A minibinder for the acyl carrier protein of Planctomycetaceae

The site on this Planctomycetaceae acyl carrier protein mixes aromatic side chains, carried on loops, with acidic and polar neighbors. A binder has to cover the rings without stripping water from polar groups that it cannot pair with.

Target sequence: MHKYRDASQRLTIEFFNIDAVLYQQITQIVVNQFQLQPVGEPVTGAEERFQDFQHLRKVIGLEWDFWSGYSVVAKTKSAEKLVRKIAALIEMHHS

Starting binder: QNYFDFDLDGLEDEAELEQMLAKLEAINSVVVSLHATSEKDAKDPSLSPAVRDFSRRMTEEYEGMLHELKQYGLIVQAQLRKAQQ

The predicted pose of the binder on its target:
Amino acid sequence: MHKYRDASQRLTIEFFNIDAVLYQQITQIVVNQFQLQPVGEPVTGAEERFQDFQHLRKVIGLEWDFWSGYSVVAKTKSAEKLVRKIAALIEMHHS
Amino acid sequence: QNYFDFDLDGLEDEAELEQMLAKLEAINSVVVSLHATSEKDAKDPSLSPAVRDFSRRMTEEYEGMLHELKQYGLIVQAQLRKAQQ
Repeated sequence: MHKYRDASQRLTIEFFNIDAVLYQQITQIVVNQFQLQPVGEPVTGAEERFQDFQHLRKVIGLEWDFWSGYSVVAKTKSAEKLVRKIAALIEMHHS
Repeated sequence: QNYFDFDLDGLEDEAELEQMLAKLEAINSVVVSLHATSEKDAKDPSLSPAVRDFSRRMTEEYEGMLHELKQYGLIVQAQLRKAQQ
């Protein structure tokens, strides 16, 4: 996995080797484990898939695109610890 | 960083854009595979410290390459969507 901060200083964690077909499965595991509530509608396309989620005012993105693979984005600074926990879960389940 | 020097100037034809995107995708898939191998080797205690250190440095190089490929890919994809309107 690859950790970095984007141009807006948001913590982002990428898993380059996760295919699009796994997006829904991994997202569902994460949503169930962390009791996440969706924020808005999911976007599903050939080149990208994403949806935002929240737990107790911590907003995150669960995203996929061809170039980045699966990514977890802290949409609020308060969500950074949650993003790290989500990434640890994904790393444990990713083979 | 400048790992790649793709010339995107003048690529406005849909067929040319599709060809460039396919090239970028193929290179990206190779670099993803190299990254996975070097990341594994960097943590393999059966390998020498020198090999693990080299593998850690290569992992960082591959991450830079993947970041750069994304930038090219997003530009080409946006241009391709315009050409298909």

The 85-residue binder meets the site with two helices. Both contact target F16 and W67; the first also reaches target M1, N17 and F66, and the second reaches target H2, E47, D65 and S68. All structures here, and all judgments of whether binding rises, falls or holds, are computed rather than measured. Each variant is made from the parent, meaning the best design so far.

Variant 1. V32Q replaces a first-helix valine that rests against target F16 and N17. According to the structural model, the substitution decreases binding. The glutamine hydrogen-bonds to the backbone of target F16, and binder K70 gains a salt bridge with target E14, but the valine's packing is gone. The new polar contacts probably do not repay that loss.

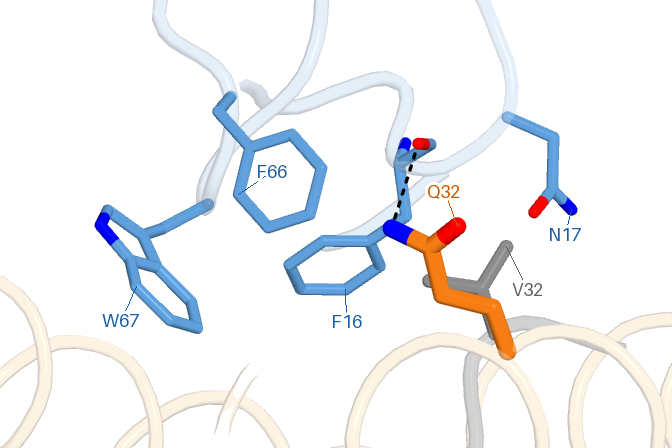
V32Q beside target F16, N17, F66 and W67, with the old side chain in gray, the new one in orange and target residues in blue. Here and below, any dashes link polar atoms that lie close in one sampled model; the text counts only contacts that most of the models share.

Variant 2. E39K reverses the charge of a first-helix glutamate that hydrogen-bonds to the backbone of target M1. Of the two designs, the better predicted binder is the parent. The variant cannot be placed reliably on the target. A lysine cannot accept a hydrogen bond as the carboxylate does, which may account for the loss.

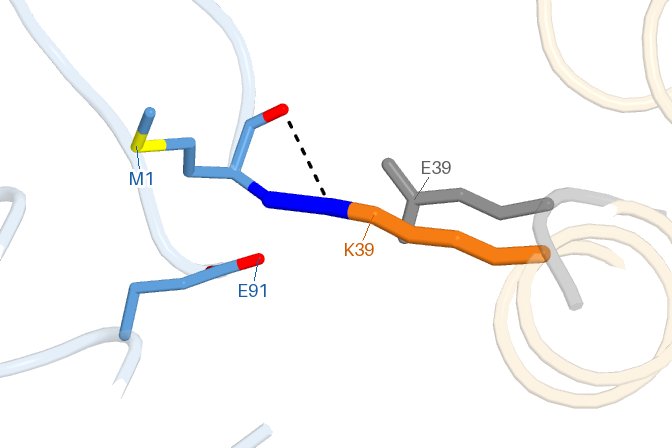
E39K with target M1 and E91.

Variant 3. A36H+L69Y+G73F puts rings at the margin of the interface, where binder A36 grazes target N17, and L69 and G73 in the second helix graze target W67. This variant is one to drop, with far worse predicted binding. No dependable bound arrangement emerges. Crowding is plausible, though this result cannot assign it to any one ring.

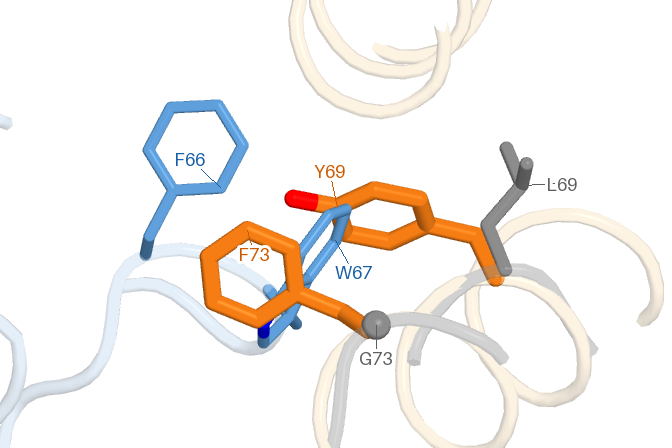
L69Y+G73F near target F66 and W67, with the variant laid onto the parent's pose.

Variant 4. N28Q adds a methylene to a first-helix asparagine lying against target F66 and W67. Predicted affinity is severely compromised. The binder's position becomes uncertain, so there are no new contacts to inspect. Since the amide is retained, the position seems sensitive to side-chain shape or flexibility.

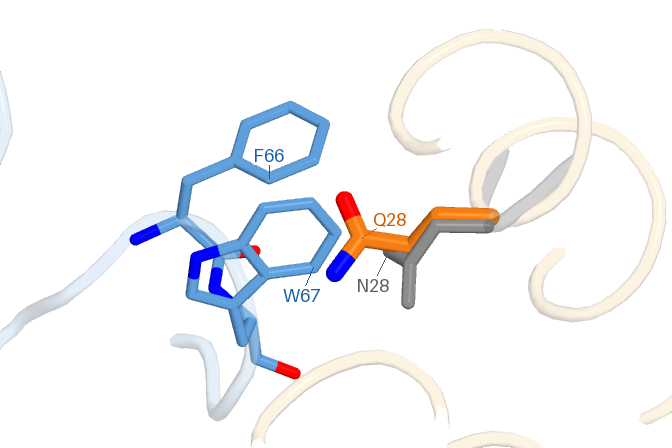
N28Q near target F66 and W67, with the variant superimposed on the parent's pose.

Variant 5. G73W places the largest side chain at a second-helix glycine that only brushes target W67. In the structural model, it decreases binding sharply. The complex has no well-defined geometry. The likeliest reading is that glycine leaves room for the target's tryptophan, which also fits the earlier variant containing G73F.

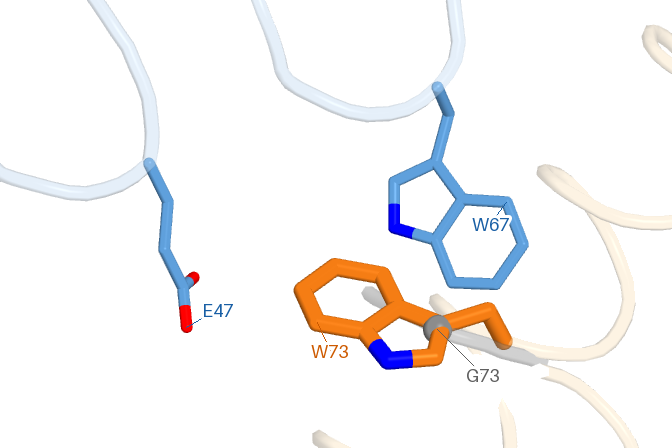
G73W with target E47 and W67.

Variant 6. L24M+N28G+L74F alters the surroundings of target W67: binder L24 leans on it, N28 contacts both it and target F66, and L74 hardly reaches it. Between parent and variant, the parent is expected to bind better. M24 keeps its contact, F74 meets target D65 and W67, and binder L69 closes on W67, while G28 has no stable partner and binder Q77 lets go of W67. The added hydrophobic contact apparently fails to cover these losses, although the three effects cannot be separated.

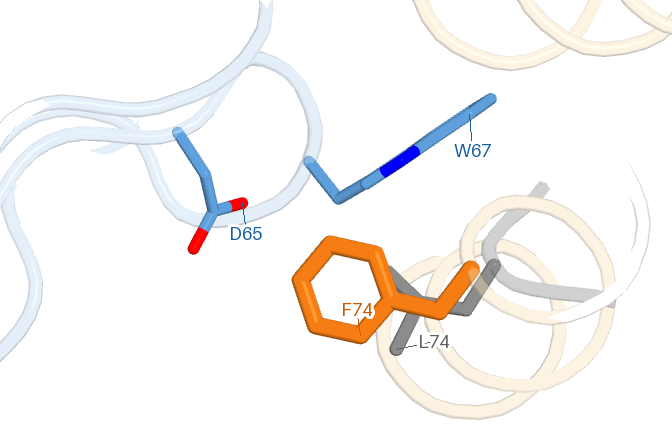
L74F with target D65 and W67.

Variant 7. K70L+Q77R+R81H changes the polar face of the second helix. K70 forms a salt bridge with target D65, hydrogen-bonds to S68 and lies along W67; Q77 contacts target E47 and hydrogen-bonds to W67; R81 pairs with target E47. The variant is a drop, modelled to bind far worse. It finds no reliable placement. Removing the positive charges that face target D65 and E47 is a possible cause, but no single substitution is isolated.

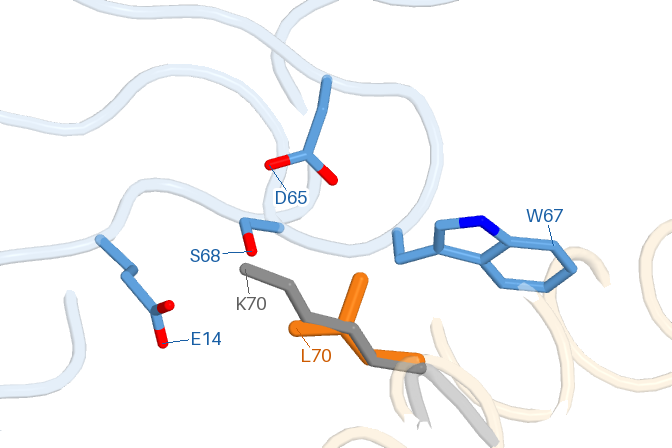
K70L near target E14, D65, W67 and S68, with the variant laid onto the parent's pose.

Variant 8. E25D shortens a first-helix glutamate that lies against target F66 and W67. Computed affinity is heavily compromised. The model no longer settles on a bound position. Aspartate offers less aliphatic chain to the rings while keeping the negative charge, so reach may matter here.

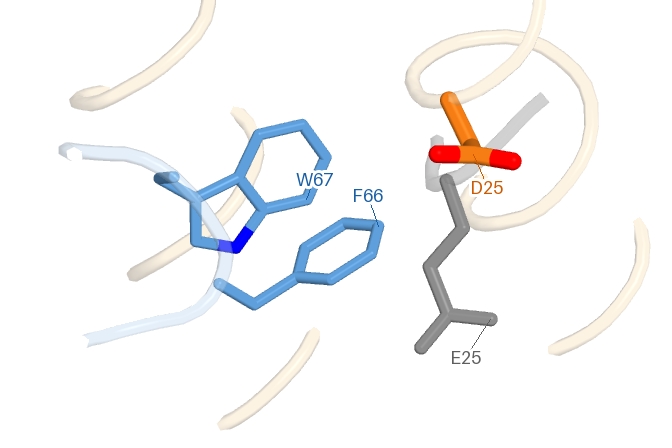
E25D with target F66 and W67.

Variant 9. V32K puts a long, charged side chain in place of the valine on target F16 and N17. The structural model indicates decreased binding. The lysine contacts target H2 instead, and the binder shifts: its L74 and Q77 take over target F66 from E25 and N28, and its L21 leaves target W67. As with glutamine, giving up the packing on target F16 and N17 appears costly.

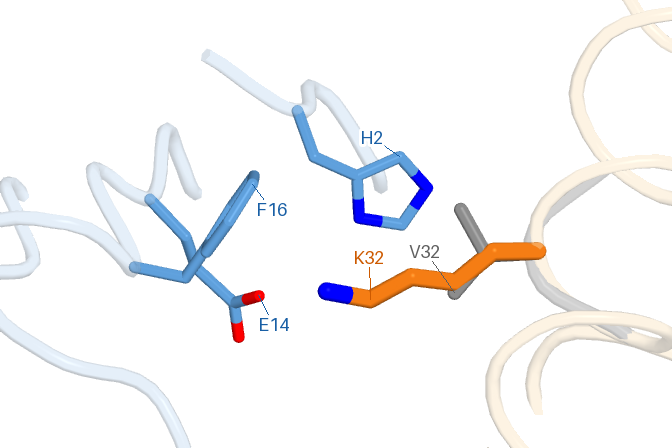
V32K near target H2, E14 and F16, with the parent laid onto the new pose.

Variant 10. E25K reverses the charge of the glutamate resting on target F66 and W67. Of the two designs, the better predicted binder is the variant, which becomes the parent. The lysine keeps contact with both rings and adds a salt bridge with target E47. Its methylenes presumably supply the reach that aspartate lacks, while its amine complements the nearby acid.

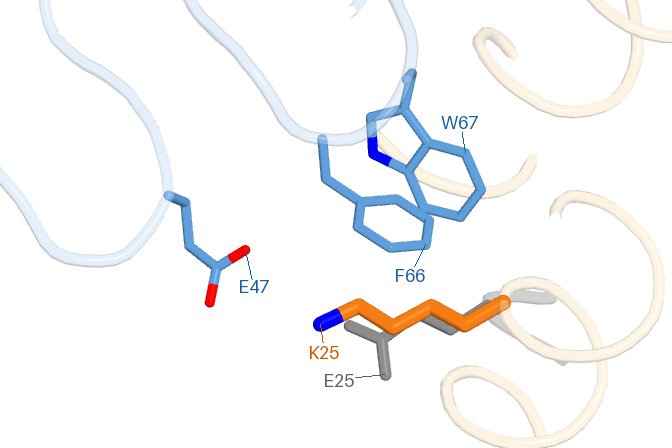
E25K with target E47, F66 and W67.

Variant 11. N28H exchanges the amide against target F66 and W67 for an imidazole. This variant is a keeper, predicted to bind better, and N28H joins E25K in the parent. The histidine stays against both rings and adds a hydrogen bond to the backbone of target W67. A flat, rigid side chain may present its polar group there in a way that the more flexible glutamine does not.

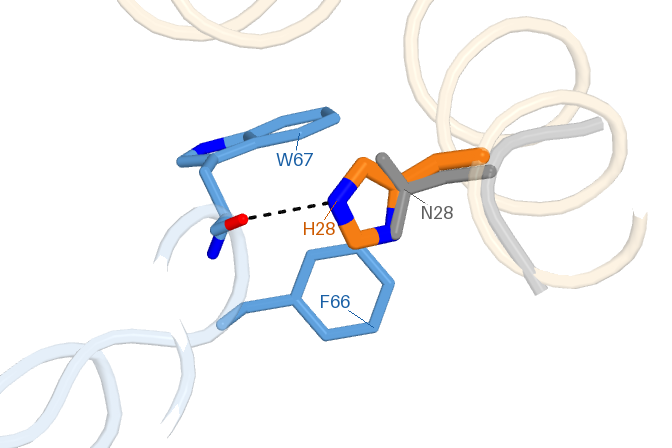
N28H with target F66 and W67.

Variant 12. L66G removes a second-helix leucine that sits against target F16. Predicted affinity is strongly compromised. The glycine makes no lasting contact with the target. With nothing else changed, target F16 probably loses part of its cover, and glycine may also loosen the helix.

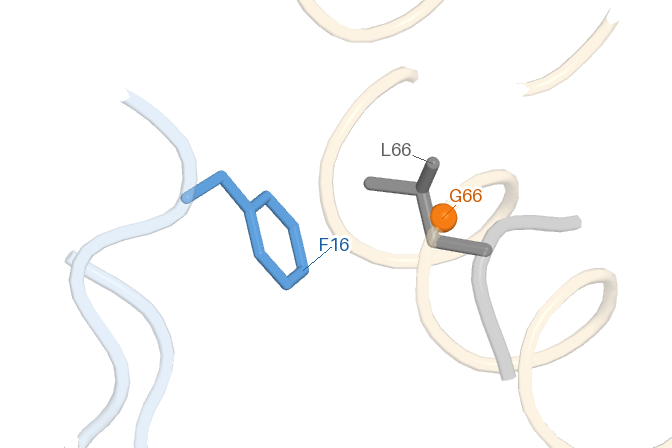
L66G with target F16.

Variant 13. D41N neutralizes a first-helix aspartate that has no consistent contact with the target. According to the structural model, binding is essentially unaffected, and the parent stays. The asparagine finds no partner either, so charge here seems to matter little.

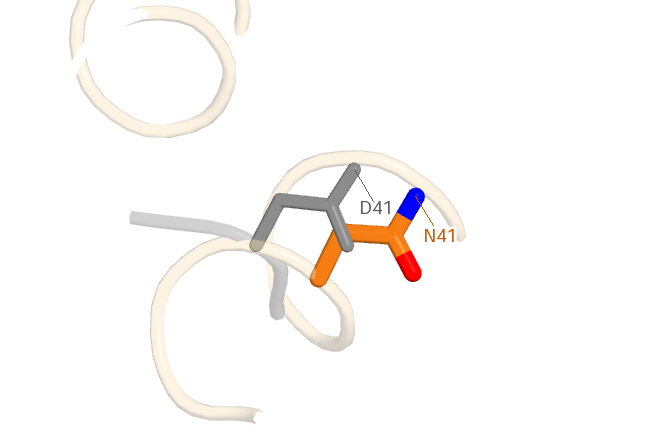
D41N, with no target residue close enough to be drawn.

Variant 14. V32Y+E63W+L66G changes the valine on target F16 and N17, a second-helix glutamate against target H2, and the leucine on target F16. Between parent and variant, the variant is expected to bind better, and all three substitutions are carried forward. Y32 keeps the valine's packing and hydrogen-bonds to target N17 and D19. W63 spreads over target H2, Y4 and F16 and hydrogen-bonds to E14, while G66 only skims target F16 and W67. Binder V31 now meets target F16 and binder H35 hydrogen-bonds to target H2 and N17, though binder Q77 loses its packing on target W67. The new rings may replace the cover that leucine gave, or use the room it vacates, which would explain why L66G is tolerated here. The gain belongs to the set.

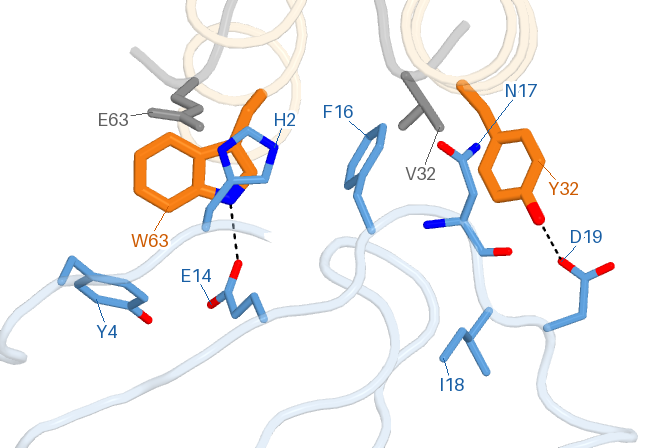
V32Y+E63W with target H2, Y4, E14, F16, N17 and D19.

Variant 15. L21R+K25E+E39R alters charges along the first helix, where L21 contacts target W67, K25 pairs with target E47 while lying on F66 and W67, and E39 bonds to the backbone of target M1. The variant is one to discard, with much weaker predicted binding. Its position on the target is unresolved. K25E undoes an earlier gain and E39R resembles E39K, so both are suspects; the effect of L21R is unknown.

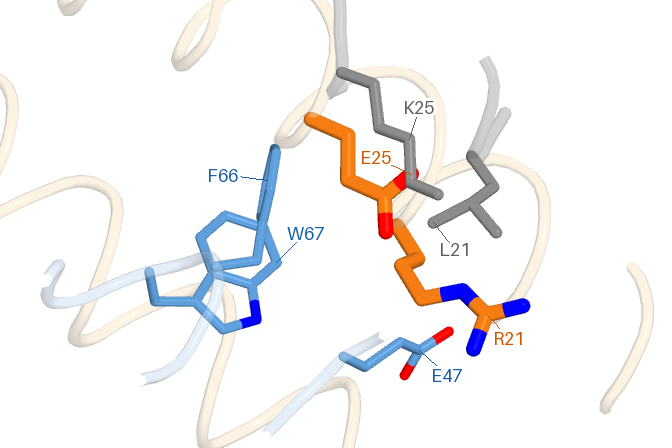
L21R+K25E with target E47, F66 and W67.

Variant 16. A36H enlarges a first-helix alanine whose backbone now hydrogen-bonds to target N17. Modelled affinity is badly compromised. The histidine makes only glancing contact with N17, and binder E39 loses its bond to target M1, although binder H28 gains contact with target F16. A small side chain probably lets this stretch of helix approach closely enough to form those bonds.

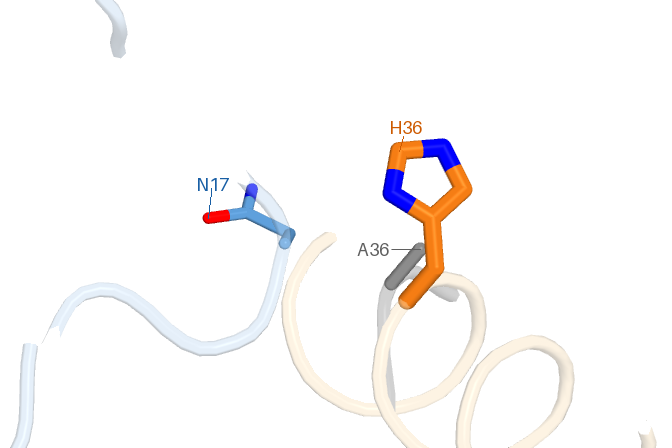
A36H with target N17.

Variant 17. Y32T replaces the tyrosine that covers target F16 and N17 and hydrogen-bonds to N17 and D19. The structural model shows a large decrease in binding. Threonine keeps contact with F16 and the bond from its own backbone to N17, but loses the bonds to D19 and the N17 backbone. Binder V31, A36 and L69 also lose contacts, while H28 picks up target F16. Tyrosine seems to suit the position by combining a packing surface with a far-reaching hydroxyl.

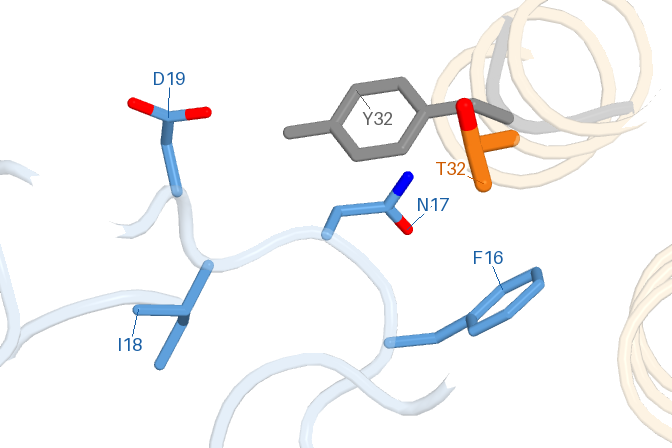
Y32T with target F16, N17, I18 and D19.

Variant 18. V31S puts a small polar residue in place of a first-helix valine that touches target F16. Of the two designs, the parent is the better predicted binder. Serine scarcely reaches F16, and although binder H28 gains contact with that ring, Y32 loses it, and binder L24 and L69 come off target W67. The valine may steady packing well beyond its own contact.

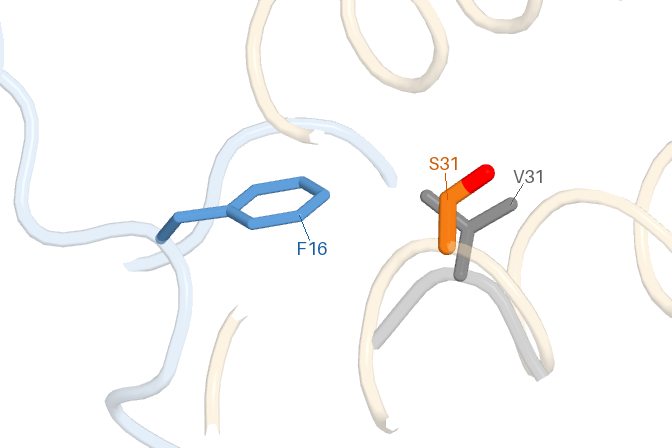
V31S with target F16.

Variant 19. H28K+A36Q+E60N changes the histidine on target F66 and W67, the alanine bonded through its backbone to target N17, and a second-helix glutamate that hydrogen-bonds to target H2. Predicted affinity is greatly compromised. K28 lies against target F16, F66 and W67, and bonds to the backbone of F66 instead of W67. N60 keeps the bond to target H2, but Q36 only grazes target N17 and binder Y32 leaves target F16. The change at position 36 echoes A36H and may contribute, though the substitutions are not separated.

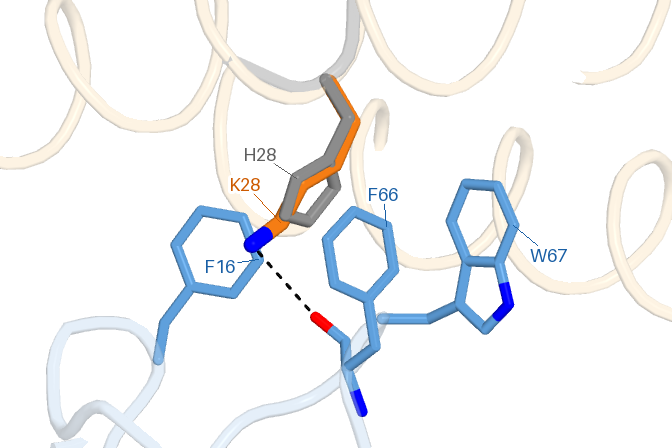
H28K with target F16, F66 and W67.

The best design is variant 14, which carries E25K+N28H+V32Y+E63W+L66G. It is predicted to bind far better than the starting binder, and its interface is modelled with confidence.

Final binder: QNYFDFDLDGLEDEAELEQMLAKLKAIHSVVYSLHATSEKDAKDPSLSPAVRDFSRRMTEEYWGMGHELKQYGLIVQAQLRKAQQ

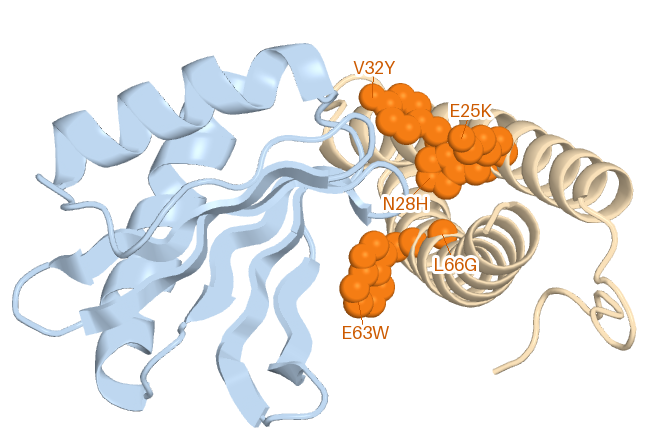
The whole final complex, with the target in pale blue, the binder in pale orange and the side chains that differ from the start as orange spheres.

The predictions favor side chains that cover the target's rings while pairing with a polar group beside them. Around target F66 and W67, that means a long, positive residue at binder position 25 to reach target E47, and histidine at 28 to bond to the W67 backbone. Binder L21, L24 and L69 supply hydrophobic cover, while K70 engages target D65 and S68, and Q77 engages target E47 and W67. None of these five is substituted on its own, so their individual worth is less certain.

Around target F16, the predictions favor a hydrophobic residue at binder position 31, tyrosine at 32 reaching target N17 and D19, a small residue at 36, and glutamate at 39 for the backbone of target M1. Tryptophan at 63 spans target H2, Y4 and F16, though its support comes only from its combination with V32Y and L66G.

They disfavor bulk at binder positions 36 and 73, aspartate at 25, glutamine at 28, serine at 31, glutamine, lysine or threonine at 32, and positive charge at 39. They also argue against removing binder L66 without the accompanying rings at 32 and 63.